# Fitting a nanobody loop to a Shewanella secretin/TonB short N-terminal domain

This site mixes nonpolar side chains, acidic groups and the exposed backbone of a β-strand. A binder must cover the nonpolar surface and replace the water on that backbone without burying unpaired charges. The target is a Shewanella secretin/TonB short N-terminal domain-containing protein, and the binder is a nanobody. All structures and binding effects here are computational predictions, not measurements.

Target sequence: MKDDTVKNIAGILLLLSLTACNSNTQTPVSSDRCDVSSDYQLDFQRLDETLQQIAHGSGCFIEADLNEIGAVKPNAVIGRYSVLQAVEQAIAGKGLTVKRDKQNGLTISKA

Starting nanobody: EVQLVESGGGLVQPGGSLRLSCAASDYTFSTYDMGWYRQAPGKGREFVAAIETSGSTYYADSVKGRFTISRDNSKNTVYLQMNSLRAEDTAVYYCAAHFSGVPGLYYWGQGTQVTVSS

The predicted pose of the binder on its target:
């Protein structure tokens, strides 16, 4: 139920920004935006703040219901990680899972 | 953390009007893109309207010309004015907040019931 809602919200807001990217061009399969590495230094008390910092500007669409998971105290994300690895580090041992559900897209939910 | 509380739902006759409000907790309301969604019994949640931090507005085709979204940042509130209501508008209406620039990360309200019935 909430997954459909998130896709609808994201689709509407992203249509304004992703129209040029929806041409179904041969975006390099080996160049998924969720696999791009950056240096992180994130040590917030709340997962919603950590996820915002990981996702912003990454090109990786990270989907999550923050009513459900935003208050989780994340692990620190310090060092060089891909976007996916940064999320995995943040949620490790917290009863959450992340999955790659489309190219350039991740979904986080309770395990 | 953002908490969202919808109000203003109720029972109304076809052709009637309702004004929904969504009060947001907190300090950074002006930095969120806001939306209204609805869910009828046995159906998935569908987009109704959105208003960006810029003030730009978007509507589902089914509500264009009848519904108006607006926001008042000084009151941390988003509104949905619903005119010319029809039976198919019957649903629970949800307010949602998204981090600007990060549309996949969202908060929801608990919803307010709108029933359009003779």
């Amino acid at each position: 139920m909430k997954d459909d809602t998130v896709k609808n919200i994201a689709g509407i807001l992203l249509l304004l920004s992703l129209t040029a990217c929806n041409s179904n061009t041969q975006t390099p399969v080996s160049s998924d935006r969720c696999d791009v590495s950056s240096d992180y230094q994130l040590d917030f008390q709340r997962l919603d703040e950590t996820l915002q910092q990981i996702a912003h500007g990454s090109g990786c669409f990270i989907e999550a219901d923050l009513n459900e998971i935003g208050a989780v105290k994340p692990n620190a994300v310090i060092g060089r990680y891909s976007v996916l690895q940064a999320v995995e580090q943040a949620i490790a041992g917290k009863g959450l899972t992340v999955k790659r559900d489309k190219q350039n897209g991740l979904t986080i939910s309770k395990a | 953390e953002v908490q969202l509380v919808e109000s203003g739902g109720g029972l109304v006759q076809p052709g009637g009007s309702l004004r929904l409000s969504c009060a947001a907790s907190d300090y950074t309301f002006s930095t969120y893109d806001m939306g209204w969604y609805r869910q009828a019994p046995g159906k998935g949640r569908e987009f109704v309207a959105a208003i960006e931090t810029s003030g730009s507005t978007y509507y589902a085709d089914s509500v264009k010309g009848r519904f108006t979204i607006s926001r008042d940042n000084s009151k941390n509130t988003v509104y949905l004015q619903m005119n010319s209501l029809r039976a198919e508008d019957t649903a629970v209406y949800y307010c949602a907040a998204h981090f600007s620039g990060v549309p996949g990360l969202y908060y929801w309200g608990q919803g307010t019931q709108v029933t359009v019935s003779s």

Numbering is sequential along each chain, not by an antibody scheme. The binder's CDR3 loop initially runs beside the target's strand from Phe61 to Ala64, reaching the helical Asp48, Leu51, Gln52 and Leu66. Every replacement is in the binder, and each variant is compared with its parent, the best design so far.

## 1. Positions 103 and 105

Changing Pro103 to Leu and Leu105 to Ala makes predicted binding much weaker. In the parent, Pro103 rests on the target's Phe61, while Leu105 nestles among the target's Leu51, Gln52, Ile62, Ala64 and Leu66. The variant has no reliable placement. Alanine probably underfills that hollow, though losing proline's rigidity may also matter.

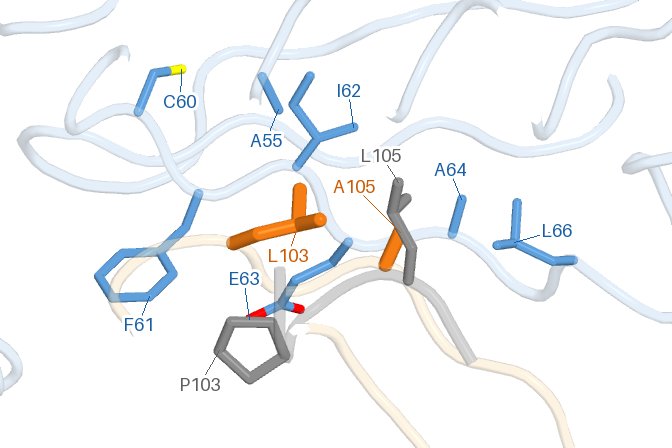
Leu105 to Ala and Pro103 to Leu near target Phe61, Ile62 and Leu66, with old side chains gray, new ones orange and target residues blue. These views use one predicted model apiece and draw its polar contacts as dashes; the discussion ignores those that don't recur across predictions.

## 2. Positions 56 and 107

With Ser56 to Ile and Tyr107 to Trp, computed binding goes up. Tryptophan gives up tyrosine's hydrogen bond to the target's Asp48 but still lies against Asp48 and Leu66, and now reaches Asn67. The broader ring is the likelier contributor, since binder position 56, in CDR2, makes no lasting contact either way. This variant becomes the parent.

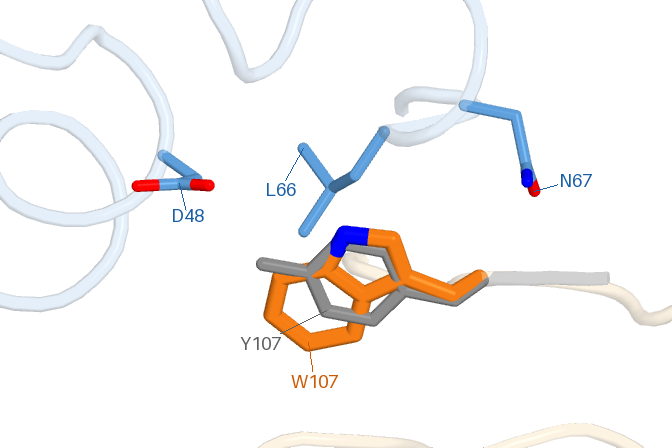
Tyr107 to Trp beside target Asp48, Leu66 and Asn67.

## 3. Positions 104 and 105

Gly104 to His with Leu105 to Ile is predicted to be strongly deleterious. The parent's Gly104 hydrogen-bonds, backbone to backbone, with the target's Ala64, but the variant cannot be placed with confidence. A side chain may crowd that close approach, and β-branched isoleucine may fit leucine's hollow poorly.

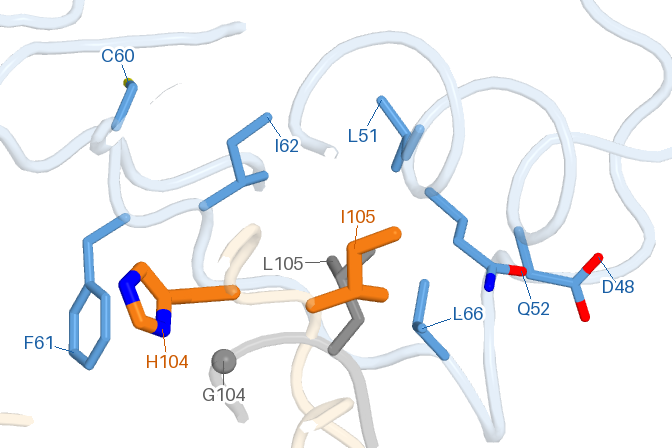
Leu105 to Ile and Gly104 to His near target Leu51, Phe61 and Ile62.

## 4. Positions 103 and 107

A variant carrying Pro103 to Asp and Trp107 to Tyr comes out far behind in the prediction, with no dependable complex. Tyrosine was compatible with the starting interface, so suspicion falls more on aspartate, which puts a charge where proline grazed the target's Phe61.

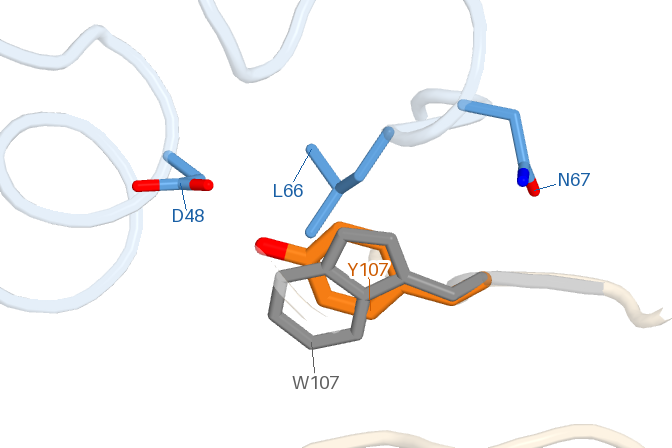
Trp107 to Tyr, overlaid on the parent's pose, beside target Asp48, Leu66 and Asn67.

## 5. Positions 99 and 100

Computed binding goes down with Phe99 to Ala and Ser100 to Thr. Phenylalanine touched the target's Asp48, Gln52 and Leu66, whereas alanine reaches only Gln52. Threonine, like serine, just brushes the target's His56. The binder resettles, its Val102 gaining the target's Ala55 and its Trp107 losing Asp48, and that rearrangement may account for the cost.

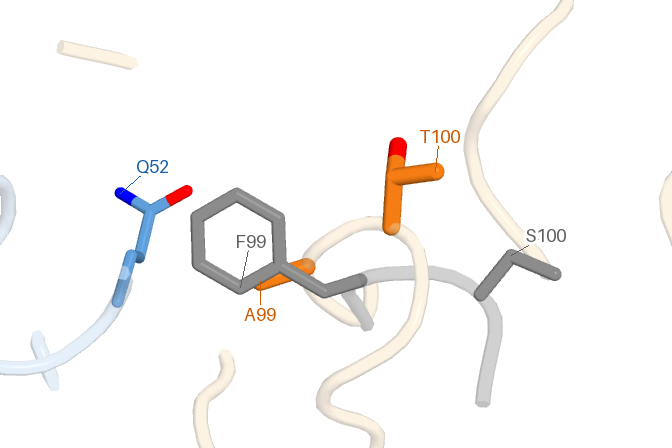
Phe99 to Ala and Ser100 to Thr near target Gln52, with the old binder overlaid on the new pose.

## 6. Positions 105 and 106

Leu105 to Ile together with Tyr106 to Phe underperforms badly in silico, leaving the binding mode unresolved. The parent's Tyr106 bonds through its backbone to the target's Ala64 and Leu66, which phenylalanine could also do. Isoleucine is therefore the likelier problem, suggesting that shape matters at 105 as well as hydrophobicity.

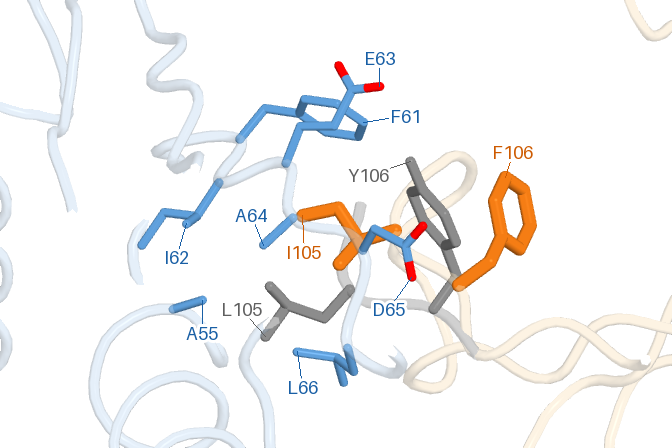
Leu105 to Ile and Tyr106 to Phe, overlaid on the parent's pose, near target Ile62, Ala64, Asp65 and Leu66.

## 7. Positions 104, 106 and 107

Predicted binding is far weaker after Gly104 to Leu, Tyr106 to Pro and Trp107 to Tyr. No convincing complex emerges. Proline lacks the amide hydrogen used in strand pairing, so it could disrupt the bonding to the target's Ala64 and Leu66. Added bulk at 104 and a smaller ring at 107 may compound this.

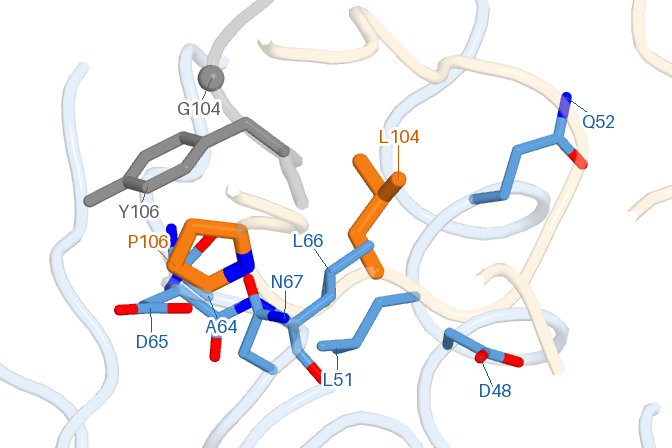
Gly104 to Leu and Tyr106 to Pro, overlaid on the parent's pose, near target Ala64, Asp65 and Leu66.

## 8. Positions 100 and 105

Ser100 to Lys plus Leu105 to Gly sends computed binding sharply down, and the binder's position becomes uncertain. Serine only skimmed the target's His56, whereas leucine sat among Leu51, Ile62, Ala64 and Leu66. Emptying that hollow is the more plausible cause.

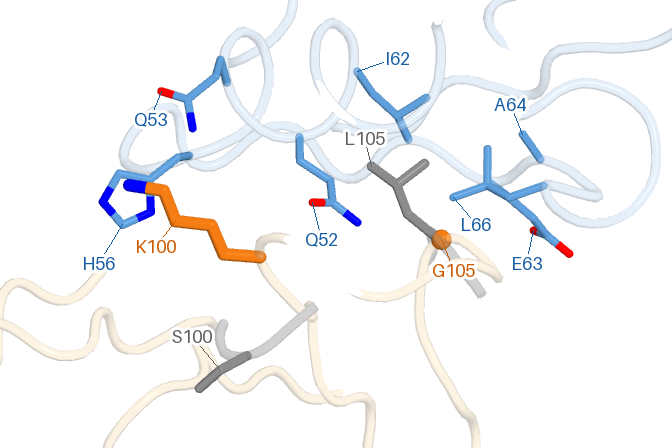
Leu105 to Gly and Ser100 to Lys near target His56, Ile62 and Leu66.

## 9. Positions 98, 99 and 106

The combination of His98 to Met, Phe99 to Val and Tyr106 to Lys outperforms the parent in silico and is carried forward. Lys106 keeps the backbone bonds to the target's Ala64 and Leu66 but loses the ring's contact with Ala64 and Asp65. Val99 touches only the target's Gln52, as alanine did, and the binder's Trp107 leaves Asn67. Position 98 has no persistent contact before or after.

These contacts do not explain the gain. Lysine may suit the nearby acidic Glu63 and Asp65 of the target, although no salt bridge appears.

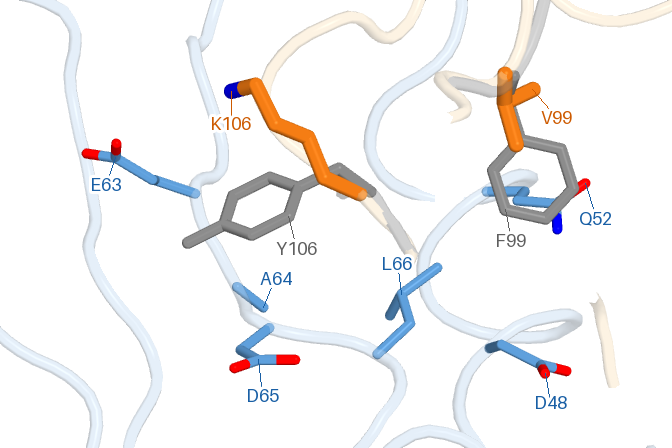
Tyr106 to Lys and Phe99 to Val near target Gln52, Glu63 and Asp65.

## 10. Positions 101 and 104

Replacing Gly101 with Ser and Gly104 with Phe is predicted to be highly deleterious, and no trustworthy arrangement remains. The parent's Gly101 only skirts the target's His56, while Gly104 pairs with Ala64. As with histidine and leucine, a large side chain at 104 may obstruct the strand.

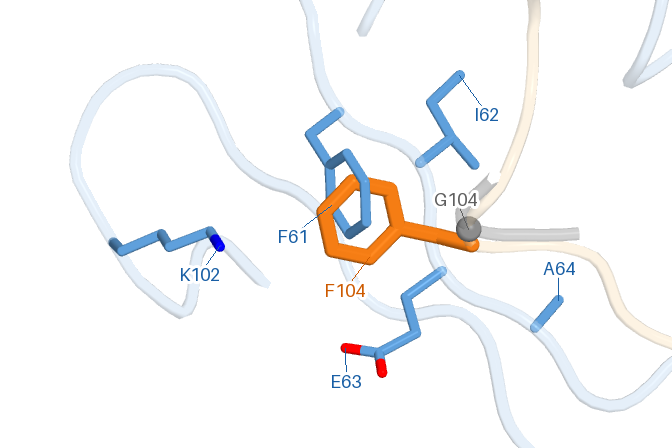
Gly104 to Phe, overlaid on the parent's pose, near target Phe61, Glu63 and Ala64.

## 11. Positions 102 and 107

With Val102 to Leu and Trp107 to Ile, the design falls far behind in the prediction. The binder sits differently, with position 102 trading the target's His56 for Gln52 and Ala55. Isoleucine at 107 retains the target's Leu66 but not Asp48, perhaps because a compact side chain cannot span them as a ring does.

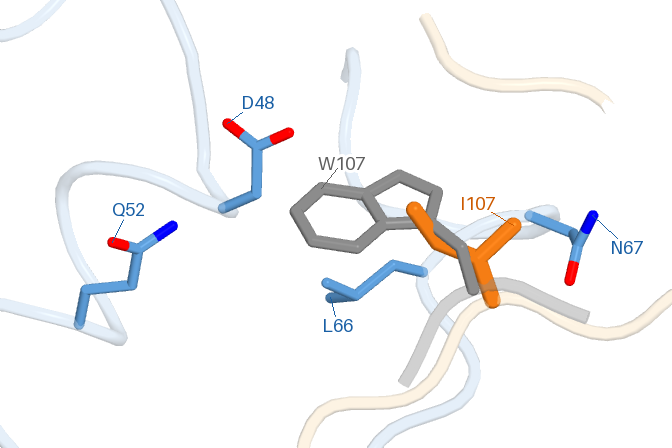
Trp107 to Ile near target Asp48, Gln52 and Leu66.

## 12. Positions 50 and 58

Ala50 to Thr with Tyr58 to Glu gives stronger predicted binding, making this the new parent. Neither CDR2 position contacts the target consistently, before or after, but the binder's Val102 now touches the target's Gln52. An indirect effect on CDR3 is possible, though the contacts leave the cause open.

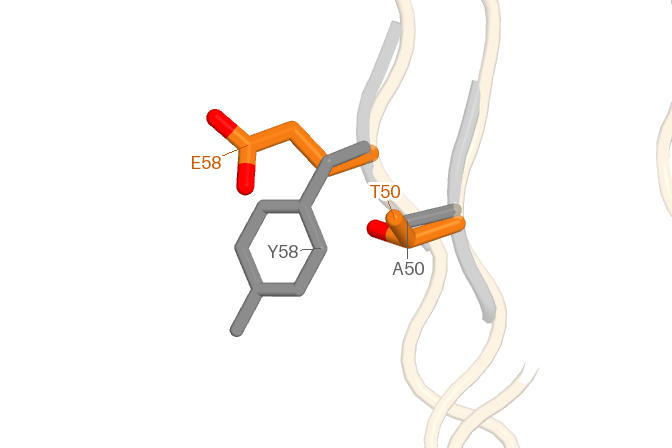
Tyr58 to Glu and Ala50 to Thr, with no target residue close enough to draw.

## 13. Positions 105 and 107

Computed binding drops steeply with Leu105 to Met and Trp107 to Arg. Methionine keeps most of leucine's neighbours but loses the target's Ala64, and the binder's Trp108 loses the target's Asp65. Arginine still touches the target's Leu66 and forms a salt bridge with Asp48, yet it also approaches the positive Arg46. Repulsion and poorer fit may outweigh the new ion pair.

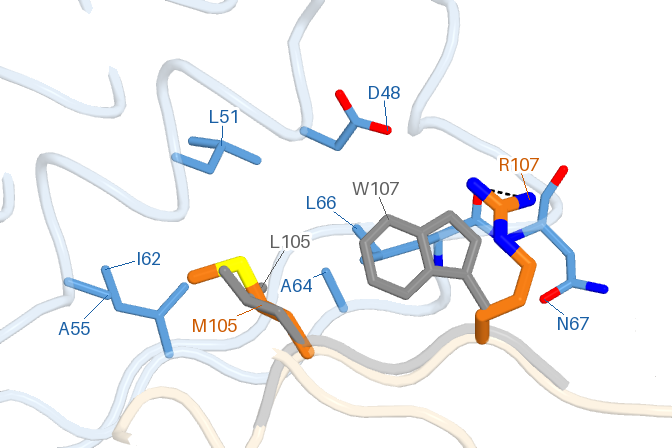
Leu105 to Met and Trp107 to Arg near target Asp48, Leu51, Ala64 and Leu66.

## 14. Positions 103, 105 and 107

Pro103 to Met, Leu105 to Lys and Trp107 to Phe together underperform by a wide margin in silico, yielding no credible complex. Lysine would have to bury its charge among the target's Leu51, Ile62 and Leu66, a likely penalty. The other replacements may disturb the parent's contacts with the target's Phe61 and Asp48.

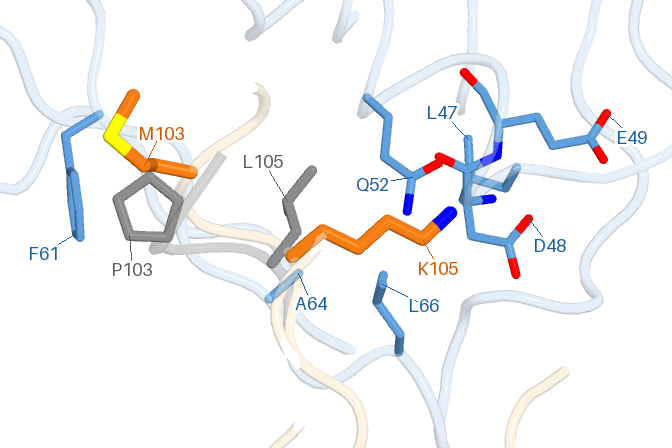
Leu105 to Lys and Pro103 to Met, overlaid on the parent's pose, near target Gln52, Phe61 and Leu66.

## 15. Positions 103 and 106

Predicted binding becomes much weaker with Pro103 to Gly and Lys106 to Gly, and the docking is indeterminate. Proline's ring against the target's Phe61 is removed. Glycine at 106 could still bond to the target's Ala64 and Leu66, but the added flexibility probably makes the loop costlier to order.

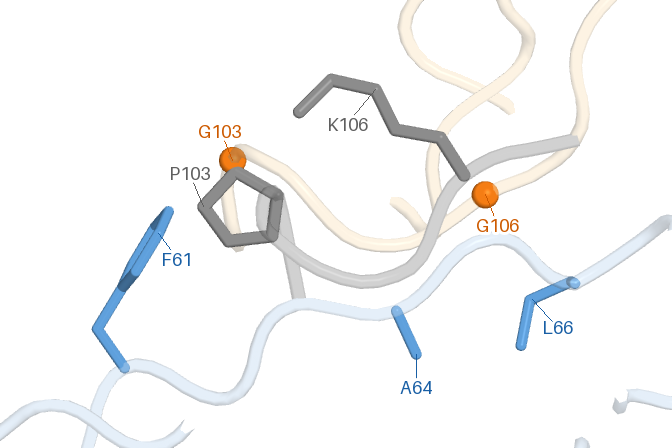
Lys106 to Gly and Pro103 to Gly, overlaid on the parent's pose, near target Phe61, Ala64 and Leu66.

## 16. Positions 101 and 106

Gly101 to Lys alongside Lys106 to Ser is predicted to be severely deleterious. Lys101 meets the target's His56 more fully than glycine did, Ser106 preserves the backbone bonds to the target's Ala64 and Leu66, and the binder's Val102 loses the target's Gln52. Such modest changes hardly explain so large a loss. The loop may need glycine at 101 or a longer side chain at 106.

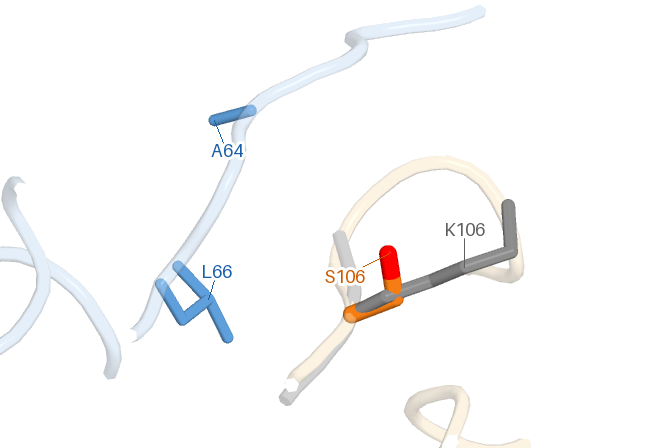
Lys106 to Ser beside target Ala64 and Leu66.

## What the predictions favor

The best design is variant 12, which carries Thr50, Ile56, Glu58, Met98, Val99, Lys106 and Trp107. Its interface is confidently modelled, and its predicted binding is far stronger than that of the starting nanobody.

Final nanobody: EVQLVESGGGLVQPGGSLRLSCAASDYTFSTYDMGWYRQAPGKGREFVATIETSGITEYADSVKGRFTISRDNSKNTVYLQMNSLRAEDTAVYYCAAMVSGVPGLKWWGQGTQVTVSS

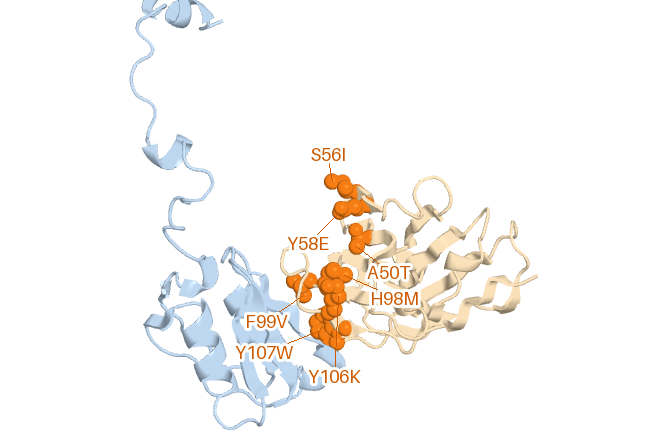
The final complex, with the target pale blue, the binder pale orange and side chains that differ from the start as orange spheres.

Because replacements always came in groups, individual preferences remain inferences. The predictions favor a CDR3 that pairs with the target's backbone, through Gly104 to Ala64 and through position 106 to Ala64 and Leu66. Lysine or tyrosine serves at 106. The binder's framework Trp108 extends the pairing to the target's Asn67.

Leu105 should fill the hollow lined by the target's Leu51, Gln52, Ile62, Ala64 and Leu66, since every variant with a smaller, reshaped or charged residue there falls far behind. The binder's Pro103 is favored against the target's Phe61, and a broad ring, preferably Trp107, across Asp48 and Leu66. Valines at binder positions 99 and 102 suffice against the target's Gln52 and His56.

The predictions argue against bulk at 104, proline or very small residues at 106, and giving up Pro103 or Gly101. They also caution against chasing the target's Asp48 with a positive charge at 107, where the target's Arg46 lies close by.